The target was a helix-turn-helix domain from Pseudomonadota.

Target sequence: MNSEHFVRLALDILKCSQKELAGKLGVSSTQISKWKKGEHMSDDMEKKFRKITNIGEYSPLLVEWAGSVSNAEKWDRLMHFIADRVHDRAETGYVTTPLLDEEGFLCEETIDTLEKMGLSAPKIVPC

Starting binder sequence: PSEEEARRAYRELLEQIAEKYLAVAARKGKSPKEIDAEEFREVLREVAEENKDDPELAEILLSF

Here is the predicted structure of the unmutated complex.
């Protein structure tokens, strides 16, 4: 899923080494390296990462792209409102919270679209 | 609307915002990374103008 993004974000937020992160999580540095290469991370481990980074339910990709949890929240709110307005209650297959989708595919697609059009890691803060 | 129609409409509005963002950056002689919050609100105002036929959407865009 997003194991690489979880590790990268945790190292950045906590300002720690890979060895220190491994210690905080109770795992080996080798396991951290495997996750950085995209090895699957269990749901329980994802919960641990979310707890130590305090990103709540946001995608680590989104938080990294937005530059902070606060910015991620503002982007999520914007995308939710435009998705909701465009398609009221898309109950099958389409969600009105595109940046909080369970598997992260729509969030990844949203960020990829913006980056491909030239809107890279933003310095802006949508209200 | 069908799932496909819903996703297309979301993507189209997203692309409209991004296109206007790049246009605003170009007019100001800035790279996209240099756009600040006030300039992004200008982007949303311009997108709202392009969507004035949908007053509820325009109001949402102007609220940010």

All structures and outcomes here were computed predictions, and none was confirmed by experiment.

## Variant 1: position 33

With the starting binder as the baseline, changing K to Q at position 33 left predicted affinity about level. This loop lysine had rested against the target's S120, while glutamine hydrogen-bonded to the S120 backbone and touched P122. The added contacts brought no clear benefit, so the starting binder remained the current lead.

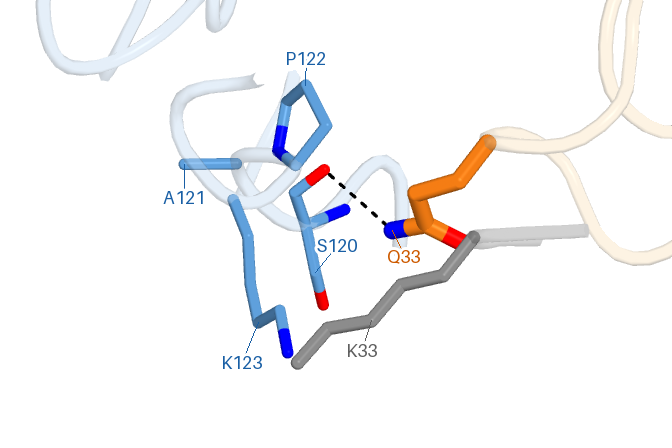
K to Q at binder position 33 near target S120 and P122, with the old side chain gray, the new one orange and target residues blue. Throughout, dashed lines are the polar contacts of just the one model drawn; the text goes by what most predictions agree on, which may be fewer bonds.

## Variant 2: position 64

Compared with the current lead, the binder carrying F to I at position 64 lost predicted affinity. The terminal phenylalanine had lain against target R77, L78 and F81. The variant could not be placed reliably, but the smaller, branched isoleucine probably covered that surface less well.

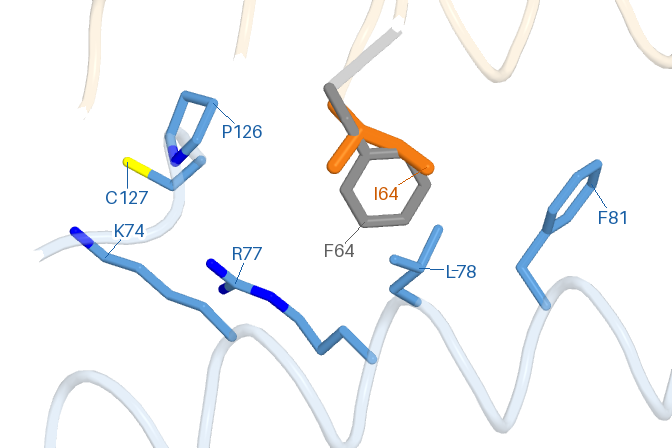
F to I at binder position 64, with target R77, L78 and F81.

## Variant 3: position 7

The modelled interface was plausibly less stable after changing R to N at position 7. From the binder's first helix, R7 had touched target Y94 and formed a salt bridge with E109. No dependable pose emerged, though asparagine has neither the reach nor the charge to reproduce those contacts.

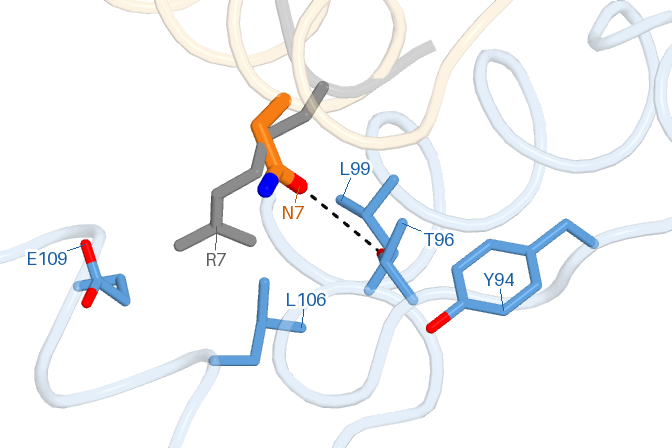
R to N at binder position 7, with target Y94 and E109.

## Variant 4: position 56

Changing E to I at position 56 improved on the current lead in predicted binding. In the binder's third helix, E56 had formed a salt bridge with target R85, and isoleucine kept only nonpolar contact with it. Exposed salt bridges compete with water, so covering the arginine's hydrocarbon stem may have been worth more. This variant became the current lead.

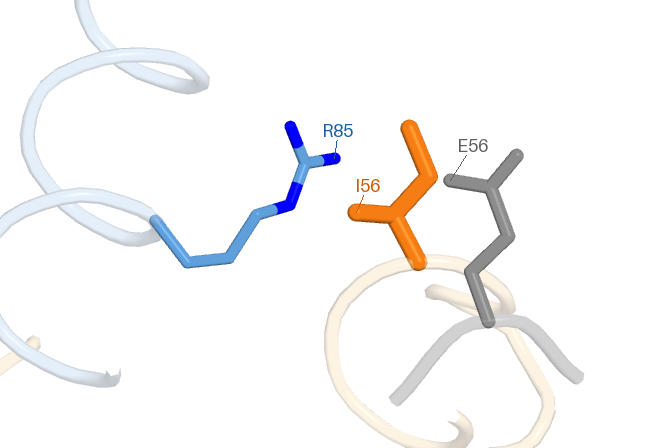
E to I at binder position 56, with target R85.

## Variant 5: position 64

Predicted affinity fell sharply after changing F to A at position 64, and the binder's placement became uncertain. A methyl group could replace little of the ring's contact with target R77, L78 and F81. The loss exceeded that with isoleucine, suggesting that nonpolar bulk mattered here.

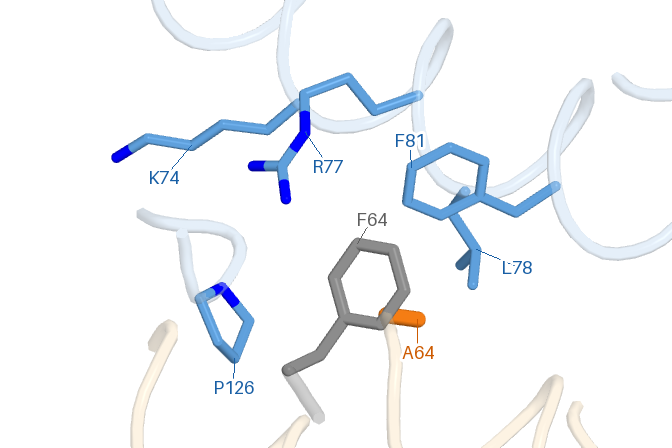
F to A at binder position 64, with the variant laid onto the earlier pose beside target R77, L78 and F81.

## Variant 6: position 10

The variant with Y to L at position 10 was dropped, as it was predicted to bind far worse. This first-helix tyrosine had nestled among target I82, A83, L99 and L106 and hydrogen-bonded to T110. Leucine lacks both ring and hydroxyl, and without a credible pose it was unclear which loss mattered more.

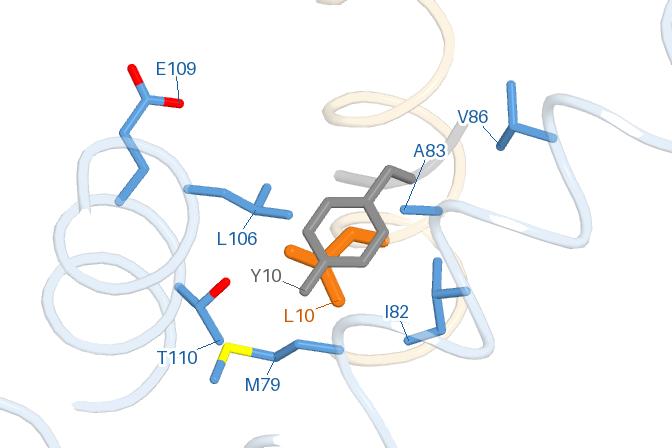
Y to L at binder position 10, with target I82, A83, L106 and T110.

## Variant 7: position 54

Against the current lead, changing D to S at position 54 greatly lowered predicted affinity. The loop aspartate had formed salt bridges with target R85 and R89. The variant had no settled pose, but neutral serine presumably left this positive patch without a charged partner.

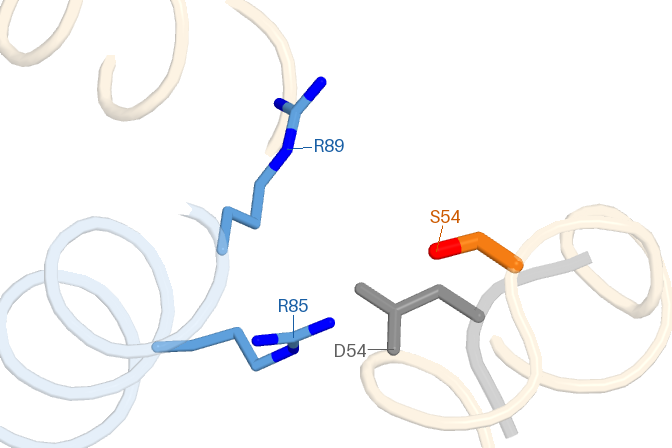
D to S at binder position 54, with target R85 and R89.

## Variant 8: position 10

The binder carrying Y to D at position 10 showed a large loss of predicted affinity and could not be positioned with confidence. Aspartate would bring a charge into the nonpolar pocket that tyrosine had filled between target I82, A83, L99 and L106. Stripping water from that charge was probably costly.

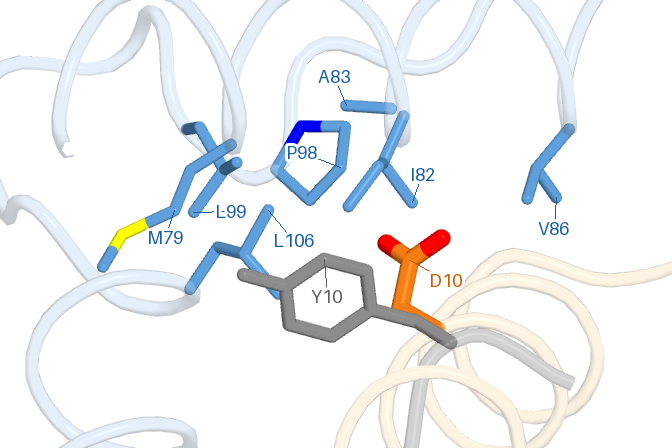
Y to D at binder position 10, with target I82, A83, L99 and L106.

## Variant 9: position 11

After changing R to L at position 11, the modelled interface was plausibly as stable as before. The first-helix arginine's salt bridge with target E109 gave way to faint contact with E109 and T113. New contacts elsewhere, including binder L14 with target L114, may have compensated. The change was not kept.

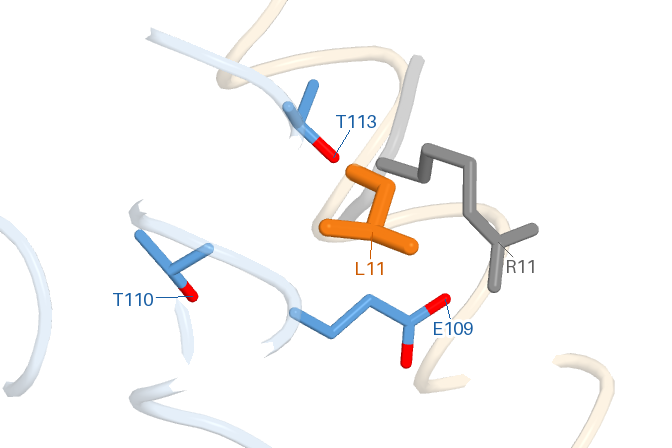
R to L at binder position 11, with target E109 and T113.

## Variant 10: position 40

Changing F to I at position 40 was a large step back in predicted binding. From the binder's second helix, F40 had reached target W75 and L78. The variant's pose was unresolved, but a short side chain branched near the backbone may have lacked the reach for this site.

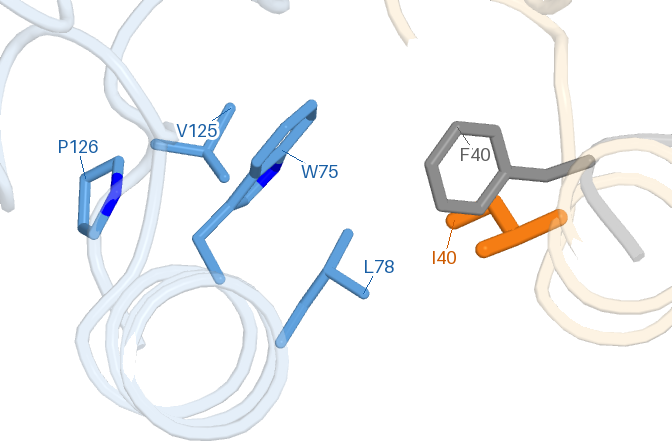
F to I at binder position 40, with target W75 and L78.

## Variant 11: positions 2, 11, 14 and 41

This variant combined S to T at position 2, R to F at position 11, L to R at position 14 and R to F at position 41. Predicted affinity was greatly reduced, with no trustworthy pose. Binder S2 had grazed target A90, R11 had paired with E109, L14 had sat against T110 and T113, and R41 had touched P126. A bulky charge at position 14 was a plausible liability, but its effect was not isolated.

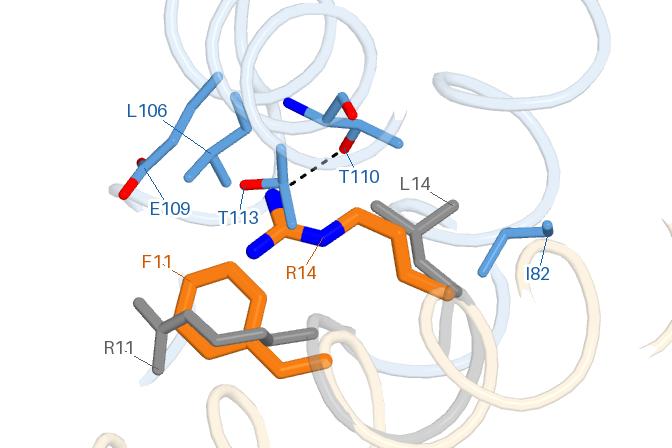
L to R at binder position 14 and R to F at position 11, with target E109, T110 and T113.

## Variant 12: positions 3, 10, 17 and 57

The variant with E to I at position 3, Y to N at position 10, I to Y at position 17 and L to E at position 57 was predicted to bind worse and was dropped. The pose shifted. Binder residue 3 moved from target P98 to Y94, residue 57 left I82 and R85 for F81, and Y17 met I82 more fully. Binder N10 only skimmed the tyrosine's pocket and made no hydrogen bond to target T110. That fitted the earlier losses at position 10, although any of the changes could have contributed.

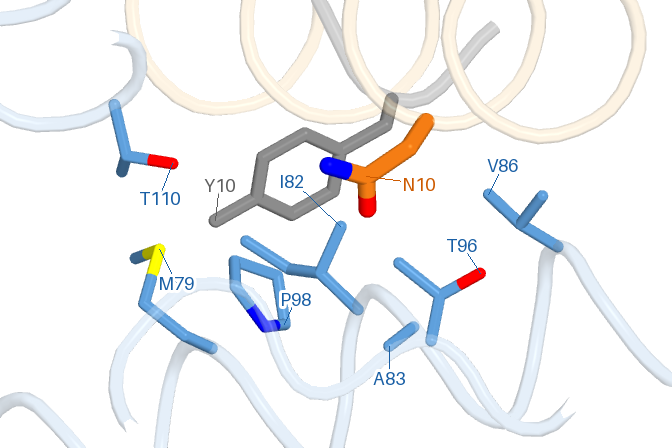
Y to N at binder position 10, with target I82, A83, V86, P98 and T110.

## Variant 13: position 6

Relative to the current lead, changing A to S at position 6 lowered predicted affinity. This first-helix alanine had lightly touched target V86, A90 and L99, while serine hydrogen-bonded to H87. The new bond may not have repaid the cost of placing a hydroxyl in largely nonpolar surroundings.

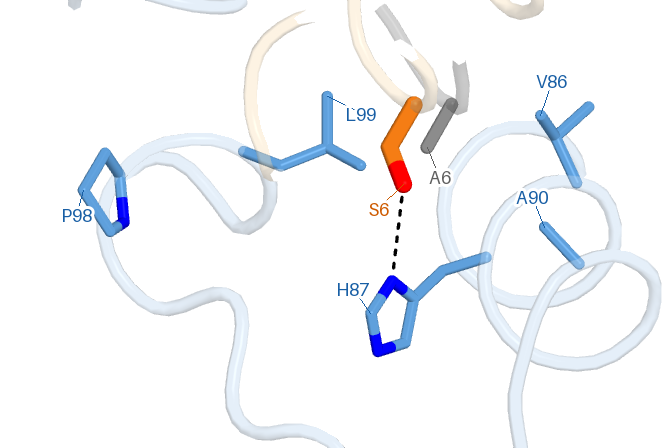
A to S at binder position 6, with target V86, H87, A90 and L99.

## Variant 14: positions 15, 19, 40 and 54

The binder carrying E to L at position 15, E to R at position 19, F to M at position 40 and D to E at position 54 showed a large loss of predicted affinity. Binder E15 and, faintly, E19 had touched target M117. Binder F40 had contacted target W75 and L78, and D54 had paired with R85 and R89. With several sites altered and no reliable pose, the cause could not be assigned.

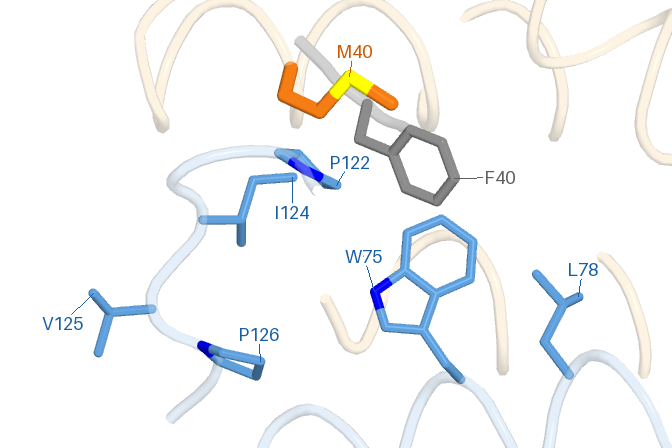
F to M at binder position 40, with target W75 and L78.

## Variant 15: position 9

The modelled interface was plausibly far more stable after changing A to R at position 9. The first-helix alanine had only brushed target V86 and R89, whereas arginine lay firmly against V86, probably through its hydrocarbon stem. Binder Y10, L13 and L14 gained contacts with target E109, R85 and I82, respectively. Closer seating of this helix may have outweighed losses elsewhere, including the salt bridge between binder D54 and target R89. This variant became the current lead.

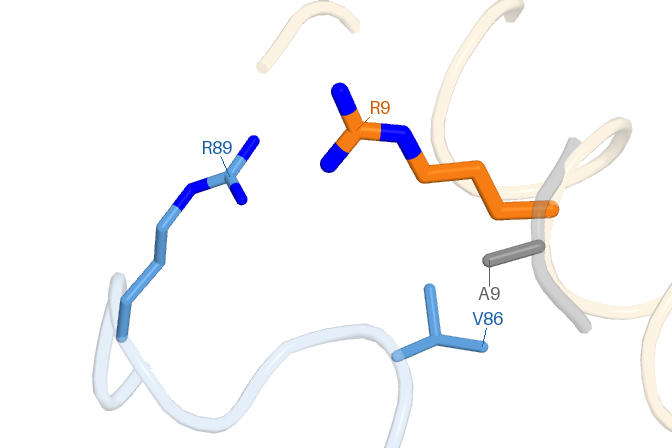
A to R at binder position 9, with target V86 and R89.

## Variant 16: positions 7, 10, 18 and 41

This variant combined R to A at position 7, Y to L at position 10, A to G at position 18 and R to K at position 41. It fell far behind the current lead in predicted binding and had no convincing pose. Binder R7 had touched target F105, A18 had touched M117, and R41 had sat near the like-charged K74. Replacing binder Y10 with leucine had already been costly alone, and the other changes could have added to the damage.

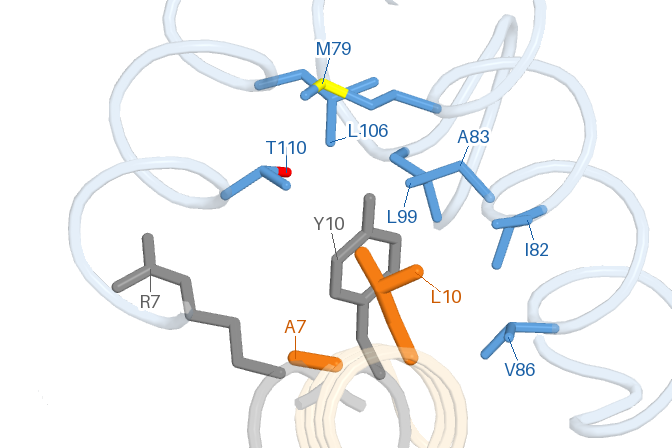
Y to L at binder position 10 and R to A at position 7, with target I82, A83, L106 and T110.

## Variant 17: positions 13, 19, 32 and 40

Predicted affinity improved after changing L to E at position 13, E to Q at position 19, P to V at position 32 and F to M at position 40. Binder E13 kept leucine's contacts with target I82 and R85, added V86 and formed a salt bridge with R89, the partner D54 had lost. Binder Q19 and V32 made firmer contact with target M117 and L119, respectively, while residue 40 moved from W75 and I124 to P122. The salt bridge was an appealing explanation, but no single change could be credited. All four were carried into the current lead.

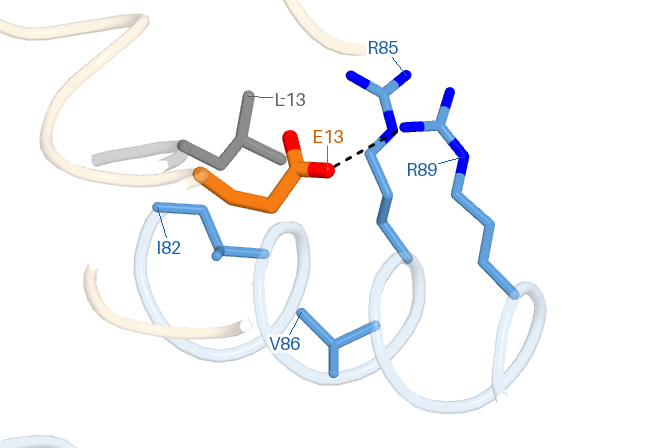
L to E at binder position 13, with target I82, R85, V86 and R89.

## Variant 18: position 64

The variant with F to E at position 64 was predicted to bind far worse and was dropped. In the current lead, F64 had lain against target K74, W75 and L78, with a backbone hydrogen bond to K74. Glutamate merely grazed K74, although binder S63 picked up a backbone hydrogen bond to it. An opposite charge near the lysine apparently could not replace the ring's nonpolar surface.

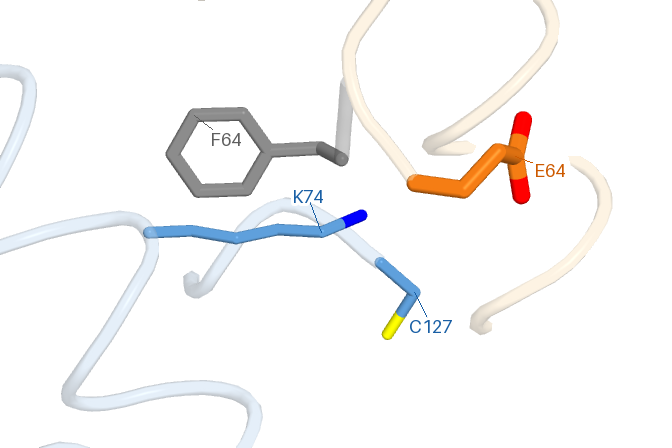
F to E at binder position 64, with the old binder laid onto the new pose beside target K74 and C127.

## Variant 19: position 10

With the current lead as the baseline, changing Y to L at position 10 lowered predicted affinity. Leucine still touched target I82, L99, L106 and E109, but lost A83, F105 and the hydrogen bond to T110. The loss was milder than in variant 6, perhaps because the interface now had more support elsewhere. The current lead kept its tyrosine.

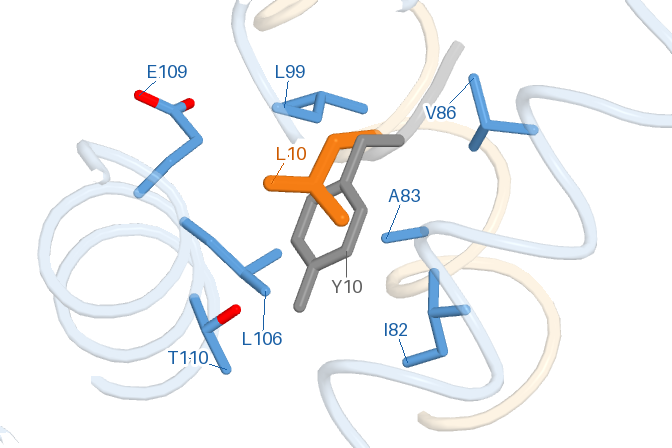
Y to L at binder position 10, with target I82, A83, L99, L106, E109 and T110.

## The final design and what the predictions favored

The best design was variant 17, which had a confidently modelled interface and was predicted to bind far better than the starting binder. It carried R9, E13, Q19, V32, M40 and I56.

Final binder sequence: PSEEEARRRYREELEQIAQKYLAVAARKGKSVKEIDAEEMREVLREVAEENKDDPILAEILLSF

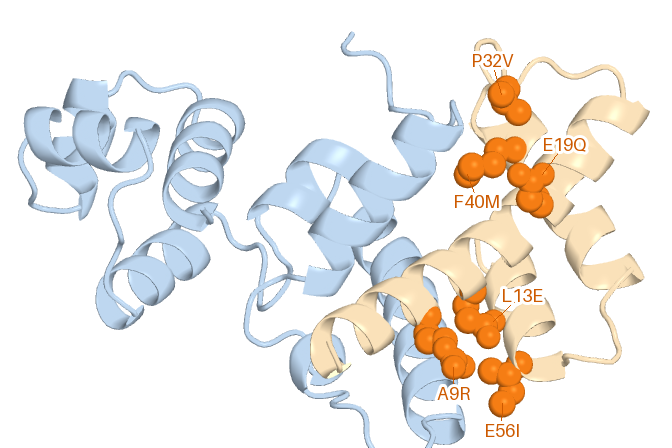
The final complex, with the target pale blue, the binder pale orange and side chains that differ from the start shown as orange spheres.

The predictions favored an aromatic residue at each of two binder sites. Y10 filled the pocket around target I82, A83, L99, F105 and L106 and hydrogen-bonded to T110, while F64 covered target K74, W75 and L78. Every smaller or charged replacement tried at either position fared worse.

Around these anchors, the predictions favored arginine at binder position 9 against target V86, and isoleucine at position 56, which ended up against target F81. Acidic residues suited the target's R85 and R89, with the clearest evidence for binder D54 and support for E13 only in combination. Long side chains appeared preferable at binder positions 7 and 40, where asparagine and isoleucine, respectively, were changes to avoid, as was serine at position 6. Added hydrogen bonds did not in themselves improve predicted binding, and were no reason to give up a well-fitted nonpolar contact.